# A nanobody against an AraC/XylS-type helix-turn-helix protein

How does a nanobody grip a mostly helical surface where charged side chains lie among methionines and leucines? It has to cover the greasy patches while giving partners to the polar groups it shields from water. The target here is an HTH araC/xylS-type domain-containing protein from Gammaproteobacteria. All structures and outcomes are computed predictions, not measurements.

Target sequence: MGRLPISLASEILNMHVRTIQRRLEQEGVVYKTLIEEMVLEQVLELLKQPDLSITQVGAKMGYSDSSHFTRAFKRQMNMTPRQYRKENLES

Starting nanobody: EVQLVESGGGVVQPGGSLRLSCAASGFTFSNANLYWYRQAAGIERELIARIGISGTHTYVDSVKGRFTISRDNSENTMYLQMNSLRAEDTGLYYCAAQDVADEDPDNGGYWGQGTLVTVSS

Numbering is sequential along each chain, not by an antibody scheme. Residues belong to the binder unless marked as the target's.

## CDR2 and its neighbours

The first variant pairs Thr56→Leu in CDR2 with Gln98→Arg in CDR3. Thr56 hydrogen-bonds to target Glu37, while Gln98 grazes target Lys74, Arg75 and Asn78. As far as predicted binding goes, the pair is neutral, and the start remains the running best. Leu56 trades the hydrogen bonds for packing against target Glu37 and Met38, perhaps an even exchange, and Arg98 makes only glancing contact.

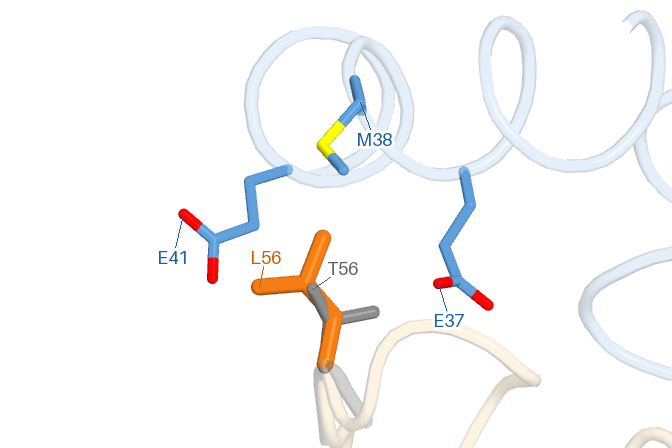
Thr56→Leu beside target Glu37, Met38 and Glu41, with the old side chain gray, the new one orange and target residues blue. Only one of the repeated predictions is pictured each time, with dashes for its possible hydrogen bonds; the text follows the consensus of the predictions, so the two can differ.

Arg50→Leu comes with Val100→Gln. Arg50 forms a salt bridge with target Glu37, hydrogen-bonds to target Gln76 and lies against target Leu40 and Met77; Val100 rests on target Thr33. Under these swaps, predicted affinity goes down sharply. The model cannot place the binder reliably. Leucine's inability to make arginine's polar bonds may contribute, though either swap could be responsible.

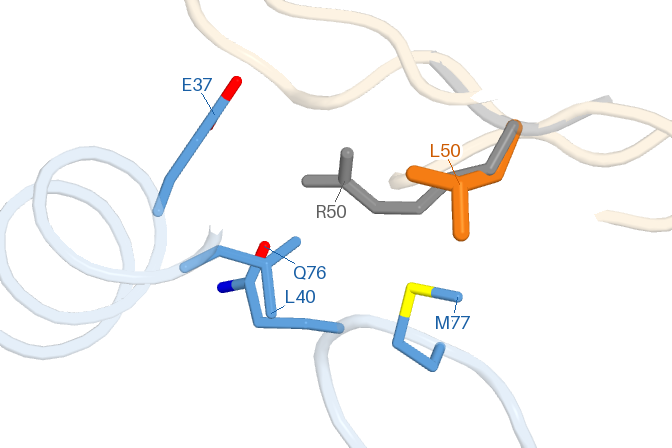
Arg50→Leu, laid onto the earlier pose, with target Glu37, Leu40, Gln76 and Met77.

Asn33→Gln in CDR1 accompanies Gly109→Leu in CDR3. Asn33 hydrogen-bonds to the backbone of target Arg75, and Gly109 has no lasting contact. This variant is predicted to bind the target better and becomes the running best. Gln33 keeps that bond and adds one to target Gln76, while Leu109 settles against target Asn78. Pro105 gains contact with target Arg75, though Thr56 loosens on target Glu37. Longer reach and added packing may both help.

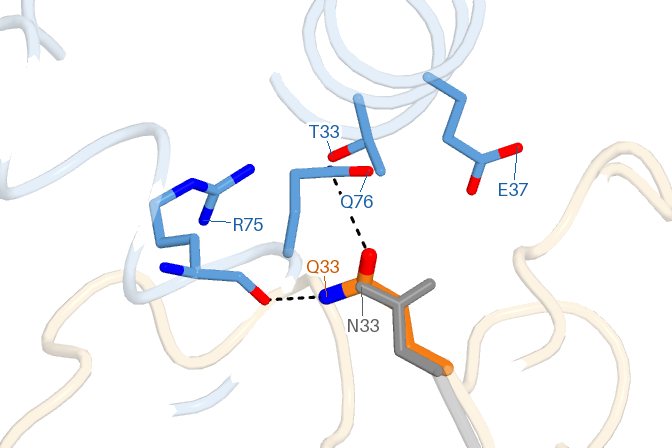
Asn33→Gln with target Thr33, Glu37, Arg75 and Gln76.

## The CDR2 and CDR3 loops

Ile53→Leu is paired with Pro105→Leu. Ile53 lies against target Thr33 and Leu34, and Pro105 against target Lys74 and Arg75. With these swaps, the modelled association seems to deteriorate. Leu53 keeps isoleucine's contacts, but Leu105 disengages and Asp106 loses its salt bridge to target Lys74. Proline's rigid ring may help hold this stretch of CDR3 in place.

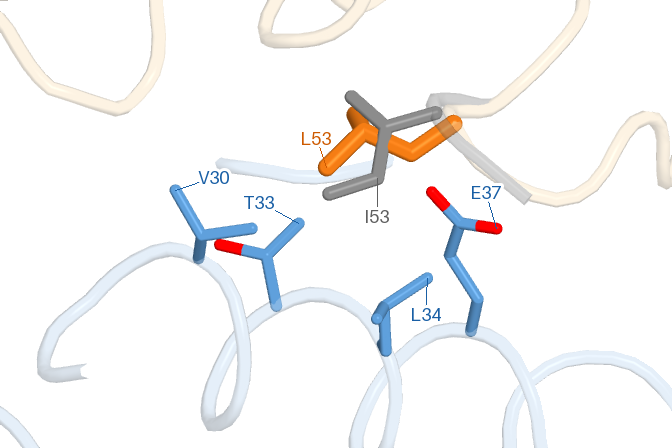
Ile53→Leu with target Val30, Thr33, Leu34 and Glu37.

Ser54→Thr and Gly108→Ala each add a methyl group. Ser54 hydrogen-bonds to target Glu37 through backbone and side chain; Gly108 has no regular partner. The variant shows poorer predicted binding. Thr54 keeps the bonds and adds packing on target Leu34 and Glu37, yet Pro105 and Asp106 lose their contacts. Ala108 makes no steady contact itself, so it may act by reshaping CDR3.

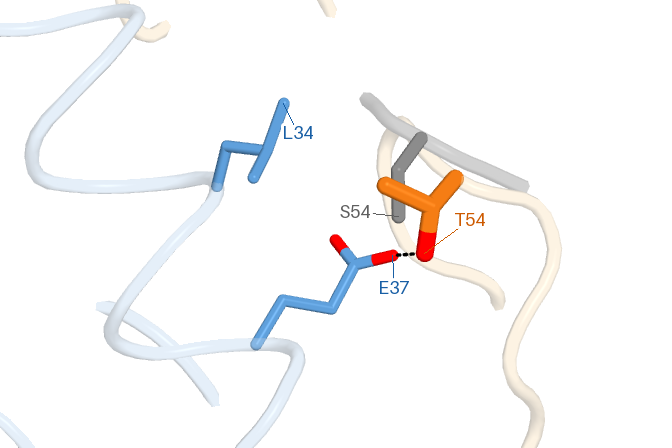
Ser54→Thr with target Leu34 and Glu37.

## Around target Glu37 and Gln76

Tyr35→Arg in CDR1 comes with Ser54→Phe. Tyr35 hydrogen-bonds to the backbone of target Gln76, and Ser54 to target Glu37. For predicted binding, the pair is highly detrimental. No dependable pose emerges. Both swaps remove a bonding hydroxyl, and the added charge or bulk may fit poorly.

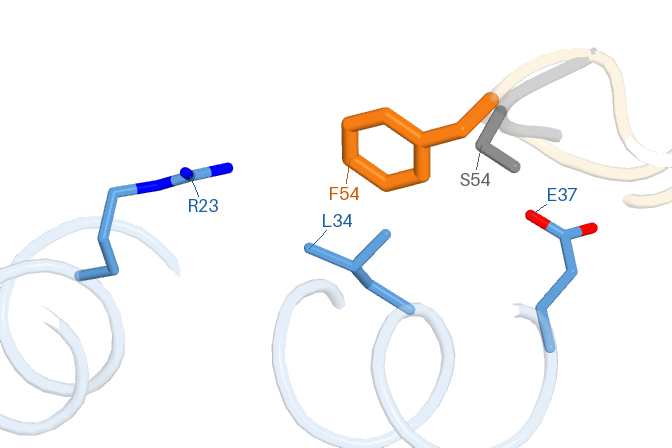
Ser54→Phe with target Arg23, Leu34 and Glu37.

Ile53→His and Pro105→His replace the side chains lying on target Thr33 and Leu34 and on target Lys74 and Arg75. Under these swaps, computed affinity falls steeply. The binder's placement becomes uncertain; polar imidazole rings may be poor substitutes for aliphatic packing.

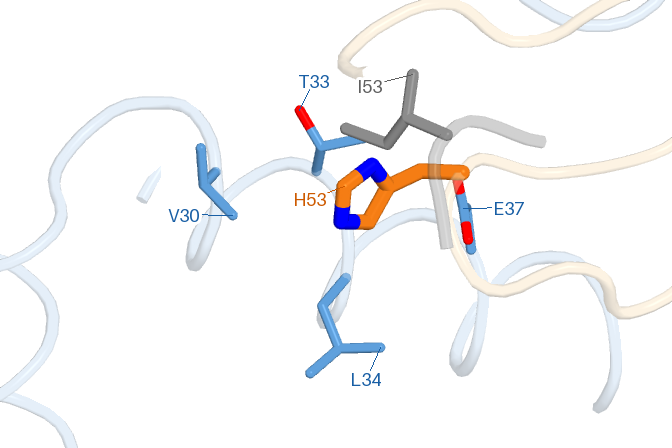
Ile53→His with target Val30, Thr33, Leu34 and Glu37.

Gly52→Glu and Thr58→Tyr both lie in CDR2. Gly52 skims target Glu37, while Thr58 sits against target Leu44 and Met77. This variant is predicted to bind far worse. Without a trustworthy pose the cause is conjecture: Glu52 could crowd or repel target Glu37, and tyrosine may overfill threonine's space.

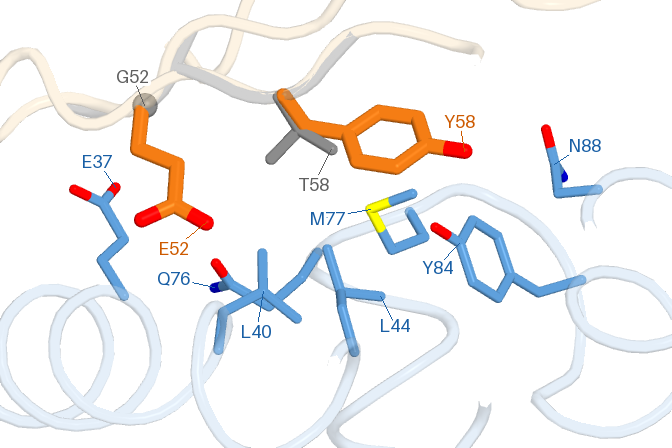
Thr58→Tyr and Gly52→Glu, laid onto the earlier pose, with target residues including Glu37, Leu44 and Met77.

Arg50→Lys joins Pro105→Ala. Arg50 engages target Glu37, Gln76 and Met77, and Pro105 covers target Lys74 and Arg75. With this pair, the modelled association seems to deteriorate badly, leaving no reliable contacts to read. Lysine offers fewer hydrogen bonds and alanine frees the backbone, but this variant cannot separate those effects.

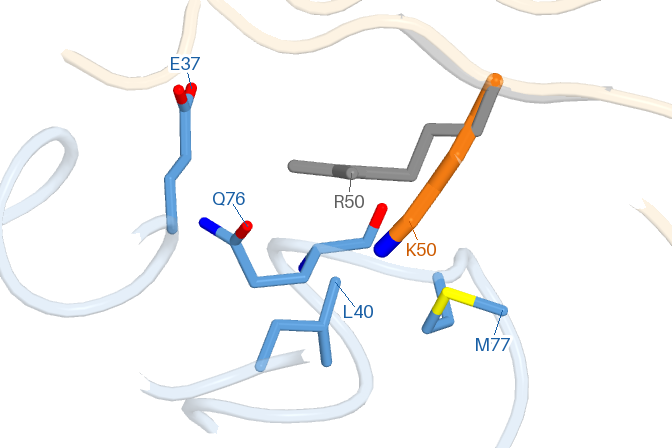
Arg50→Lys, laid onto the earlier pose, with target Glu37, Leu40, Gln76 and Met77.

Thr56→Arg and His57→Thr alter adjacent CDR2 residues. Thr56 hydrogen-bonds to target Glu37, and His57 has no steady partner. The variant shows better predicted binding and becomes the running best. Arg56 lies along target Glu37 and Met38, while Thr57 stays unengaged. Leu56 touches the same residues in a neutral variant, so packing alone does not explain the gain. Positive charge near the glutamate, or an indirect effect of Thr57, might.

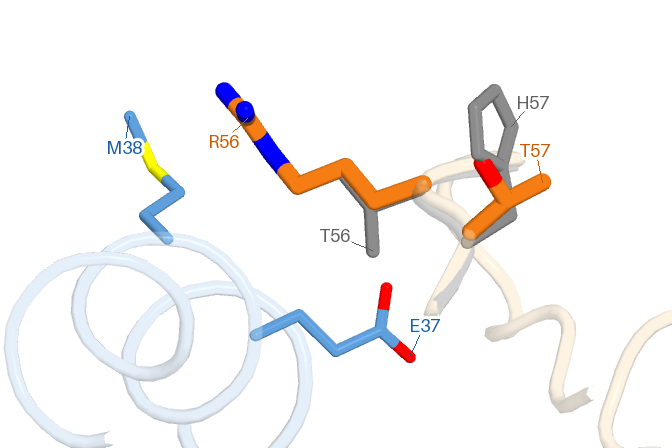
Thr56→Arg and His57→Thr with target Glu37 and Met38.

## Toward target Val29, Val30 and Arg75

Asn31→Glu in CDR1 is tried with Asp102→Tyr in CDR3. Asn31 only brushes target Val30, as Asp102 does target Arg75. As far as binding goes, the pair is predicted to be strongly detrimental. The model finds no convincing arrangement, and such faint original contacts do not explain why.

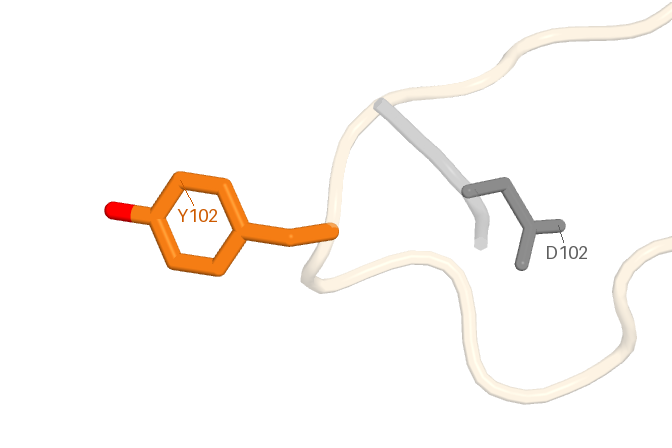
Asp102→Tyr, laid onto the earlier pose, with no target residue near enough to draw.

Asn31→Arg is combined with Arg50→Lys. Asn31 is at the edge of target Val30, and Arg50 bonds to target Glu37 and Gln76. Under these swaps, predicted affinity holds steady, and the running best stays. Lys50 keeps a hydrogen bond to target Gln76 but loses the salt bridge. New packing, Arg31 on target Val30 and Gln33 on target Thr33, may compensate. Lysine is tolerable here, which casts suspicion on Pro105→Ala in the earlier pairing.

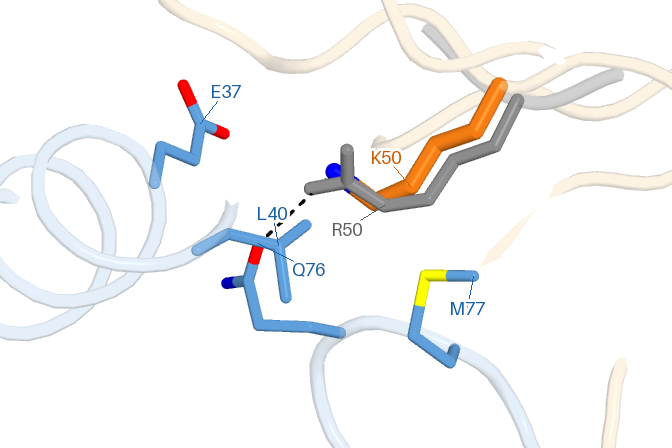
Arg50→Lys with target Glu37, Leu40, Gln76 and Met77.

Tyr35→Gln comes with Glu103→Tyr in CDR3. Tyr35 bonds to the backbone of target Gln76, and Glu103 leans on target Val29. This variant is expected to bind much worse. Its pose is unresolved. Glutamine may fall short of tyrosine's reach, or the lost acid may matter near target Lys32 and Arg75.

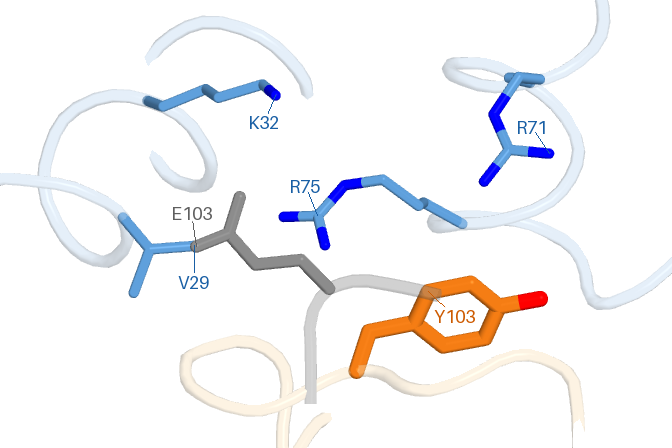
Glu103→Tyr, laid onto the earlier pose, with target Val29, Lys32, Arg71 and Arg75.

## Across both target helices

Ile53→Leu and Gln98→Arg now appear together. Ile53 touches target Thr33 and Leu34, with its backbone bonded to target Glu37; Gln98 hardly reaches target Arg75. With these swaps, the modelled association seems to improve, and this becomes the running best. Leu53 gives up target Leu34, while Arg98 lies against target Arg75 and hydrogen-bonds to target Asn78. Arg98 looks the likelier contributor, but it lacks these contacts in the first variant, so any benefit probably depends on the surrounding swaps.

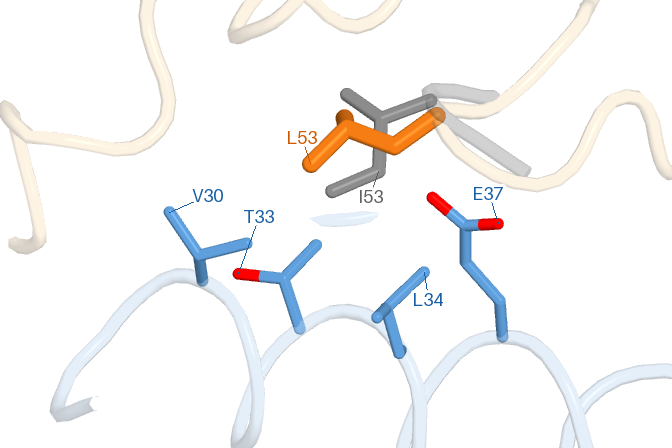
Ile53→Leu with target Val30, Thr33, Leu34 and Glu37.

Gly52→Arg is paired with Pro105→Ser. Gly52 sits just within reach of target Glu37, and Pro105 now rests against target Arg71, Lys74 and Arg75. The variant shows far poorer predicted binding, with no credible pose. Both charges at position 52 accompany large losses, hinting at limited room, although losing the proline could suffice here.

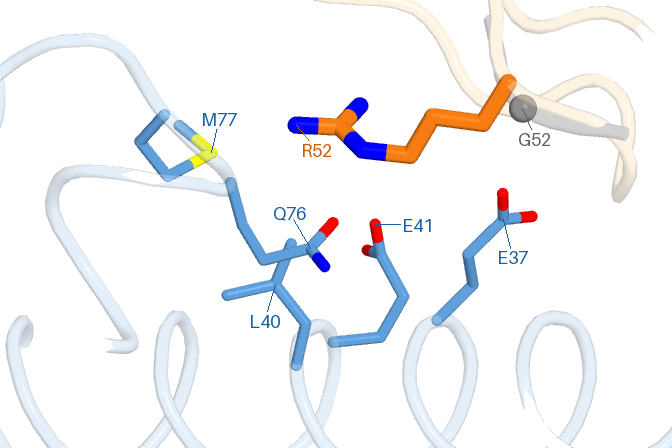
Gly52→Arg with target Glu37, Leu40, Glu41, Gln76 and Met77.

Arg56→Ser goes with Asp106→Gly. Arg56 covers target Glu37 and Met38, and Asp106 forms the salt bridge to target Lys74. For predicted binding, the pair is detrimental. Ser56 scarcely meets target Glu37, and Gly106 loses contact. Arg98 also leaves target Arg75, and Glu103 parts from target Val29 and Lys32, suggesting a wider loosening of CDR3.

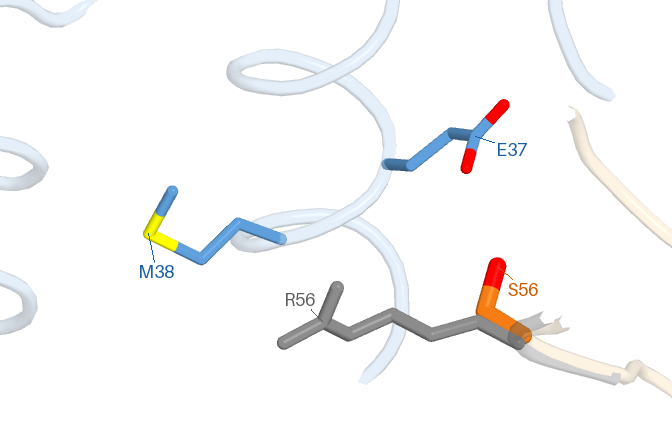
Arg56→Ser with target Glu37 and Met38.

## The whole interface

The overall best carries Asn33→Gln, Ile53→Leu, Thr56→Arg, His57→Thr, Gln98→Arg and Gly109→Leu. It is predicted to bind far better than the start, with moderate confidence in the modelled interface.

Its sequence: EVQLVESGGGVVQPGGSLRLSCAASGFTFSNAQLYWYRQAAGIERELIARIGLSGRTTYVDSVKGRFTISRDNSENTMYLQMNSLRAEDTGLYYCAARDVADEDPDNGLYWGQGTLVTVSS

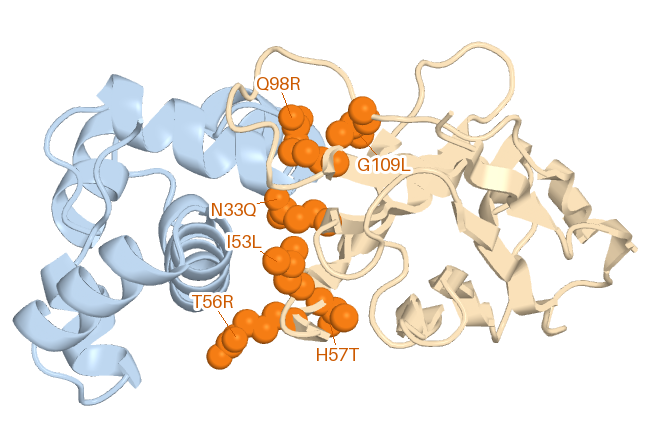
The final complex, with the target pale blue, the binder pale orange and side chains that differ from the start as orange spheres.

The predictions favor hydrogen-bond donors and modest packing around target Glu37. Ser54 and the backbone of Leu53 supply the bonds, an aliphatic side chain at 53 covers target Thr33, and the long Arg56 reaches target Met38. Target Arg75, Gln76 and Asn78 suit polar side chains with reach: Gln33, Tyr35, Tyr37, Arg50 and Arg98. Nearby, Leu47, Thr58 and Leu109 cover target Met79, Met77 and Asn78, respectively.

The target's basic residues favor an acidic CDR3 that keeps its shape. Glu103, Asp104 and Asp106 pair with target Lys32, Arg71 and Lys74, and every variant replacing Pro105 fares worse.

Because swaps come in pairs, the cautions are inferences. The predictions argue against bulk at 52, against replacing Tyr35, Pro105, Gly108 or the acids at 102, 103 and 106, and against hydrophobic side chains in place of the donors at 50 and 54.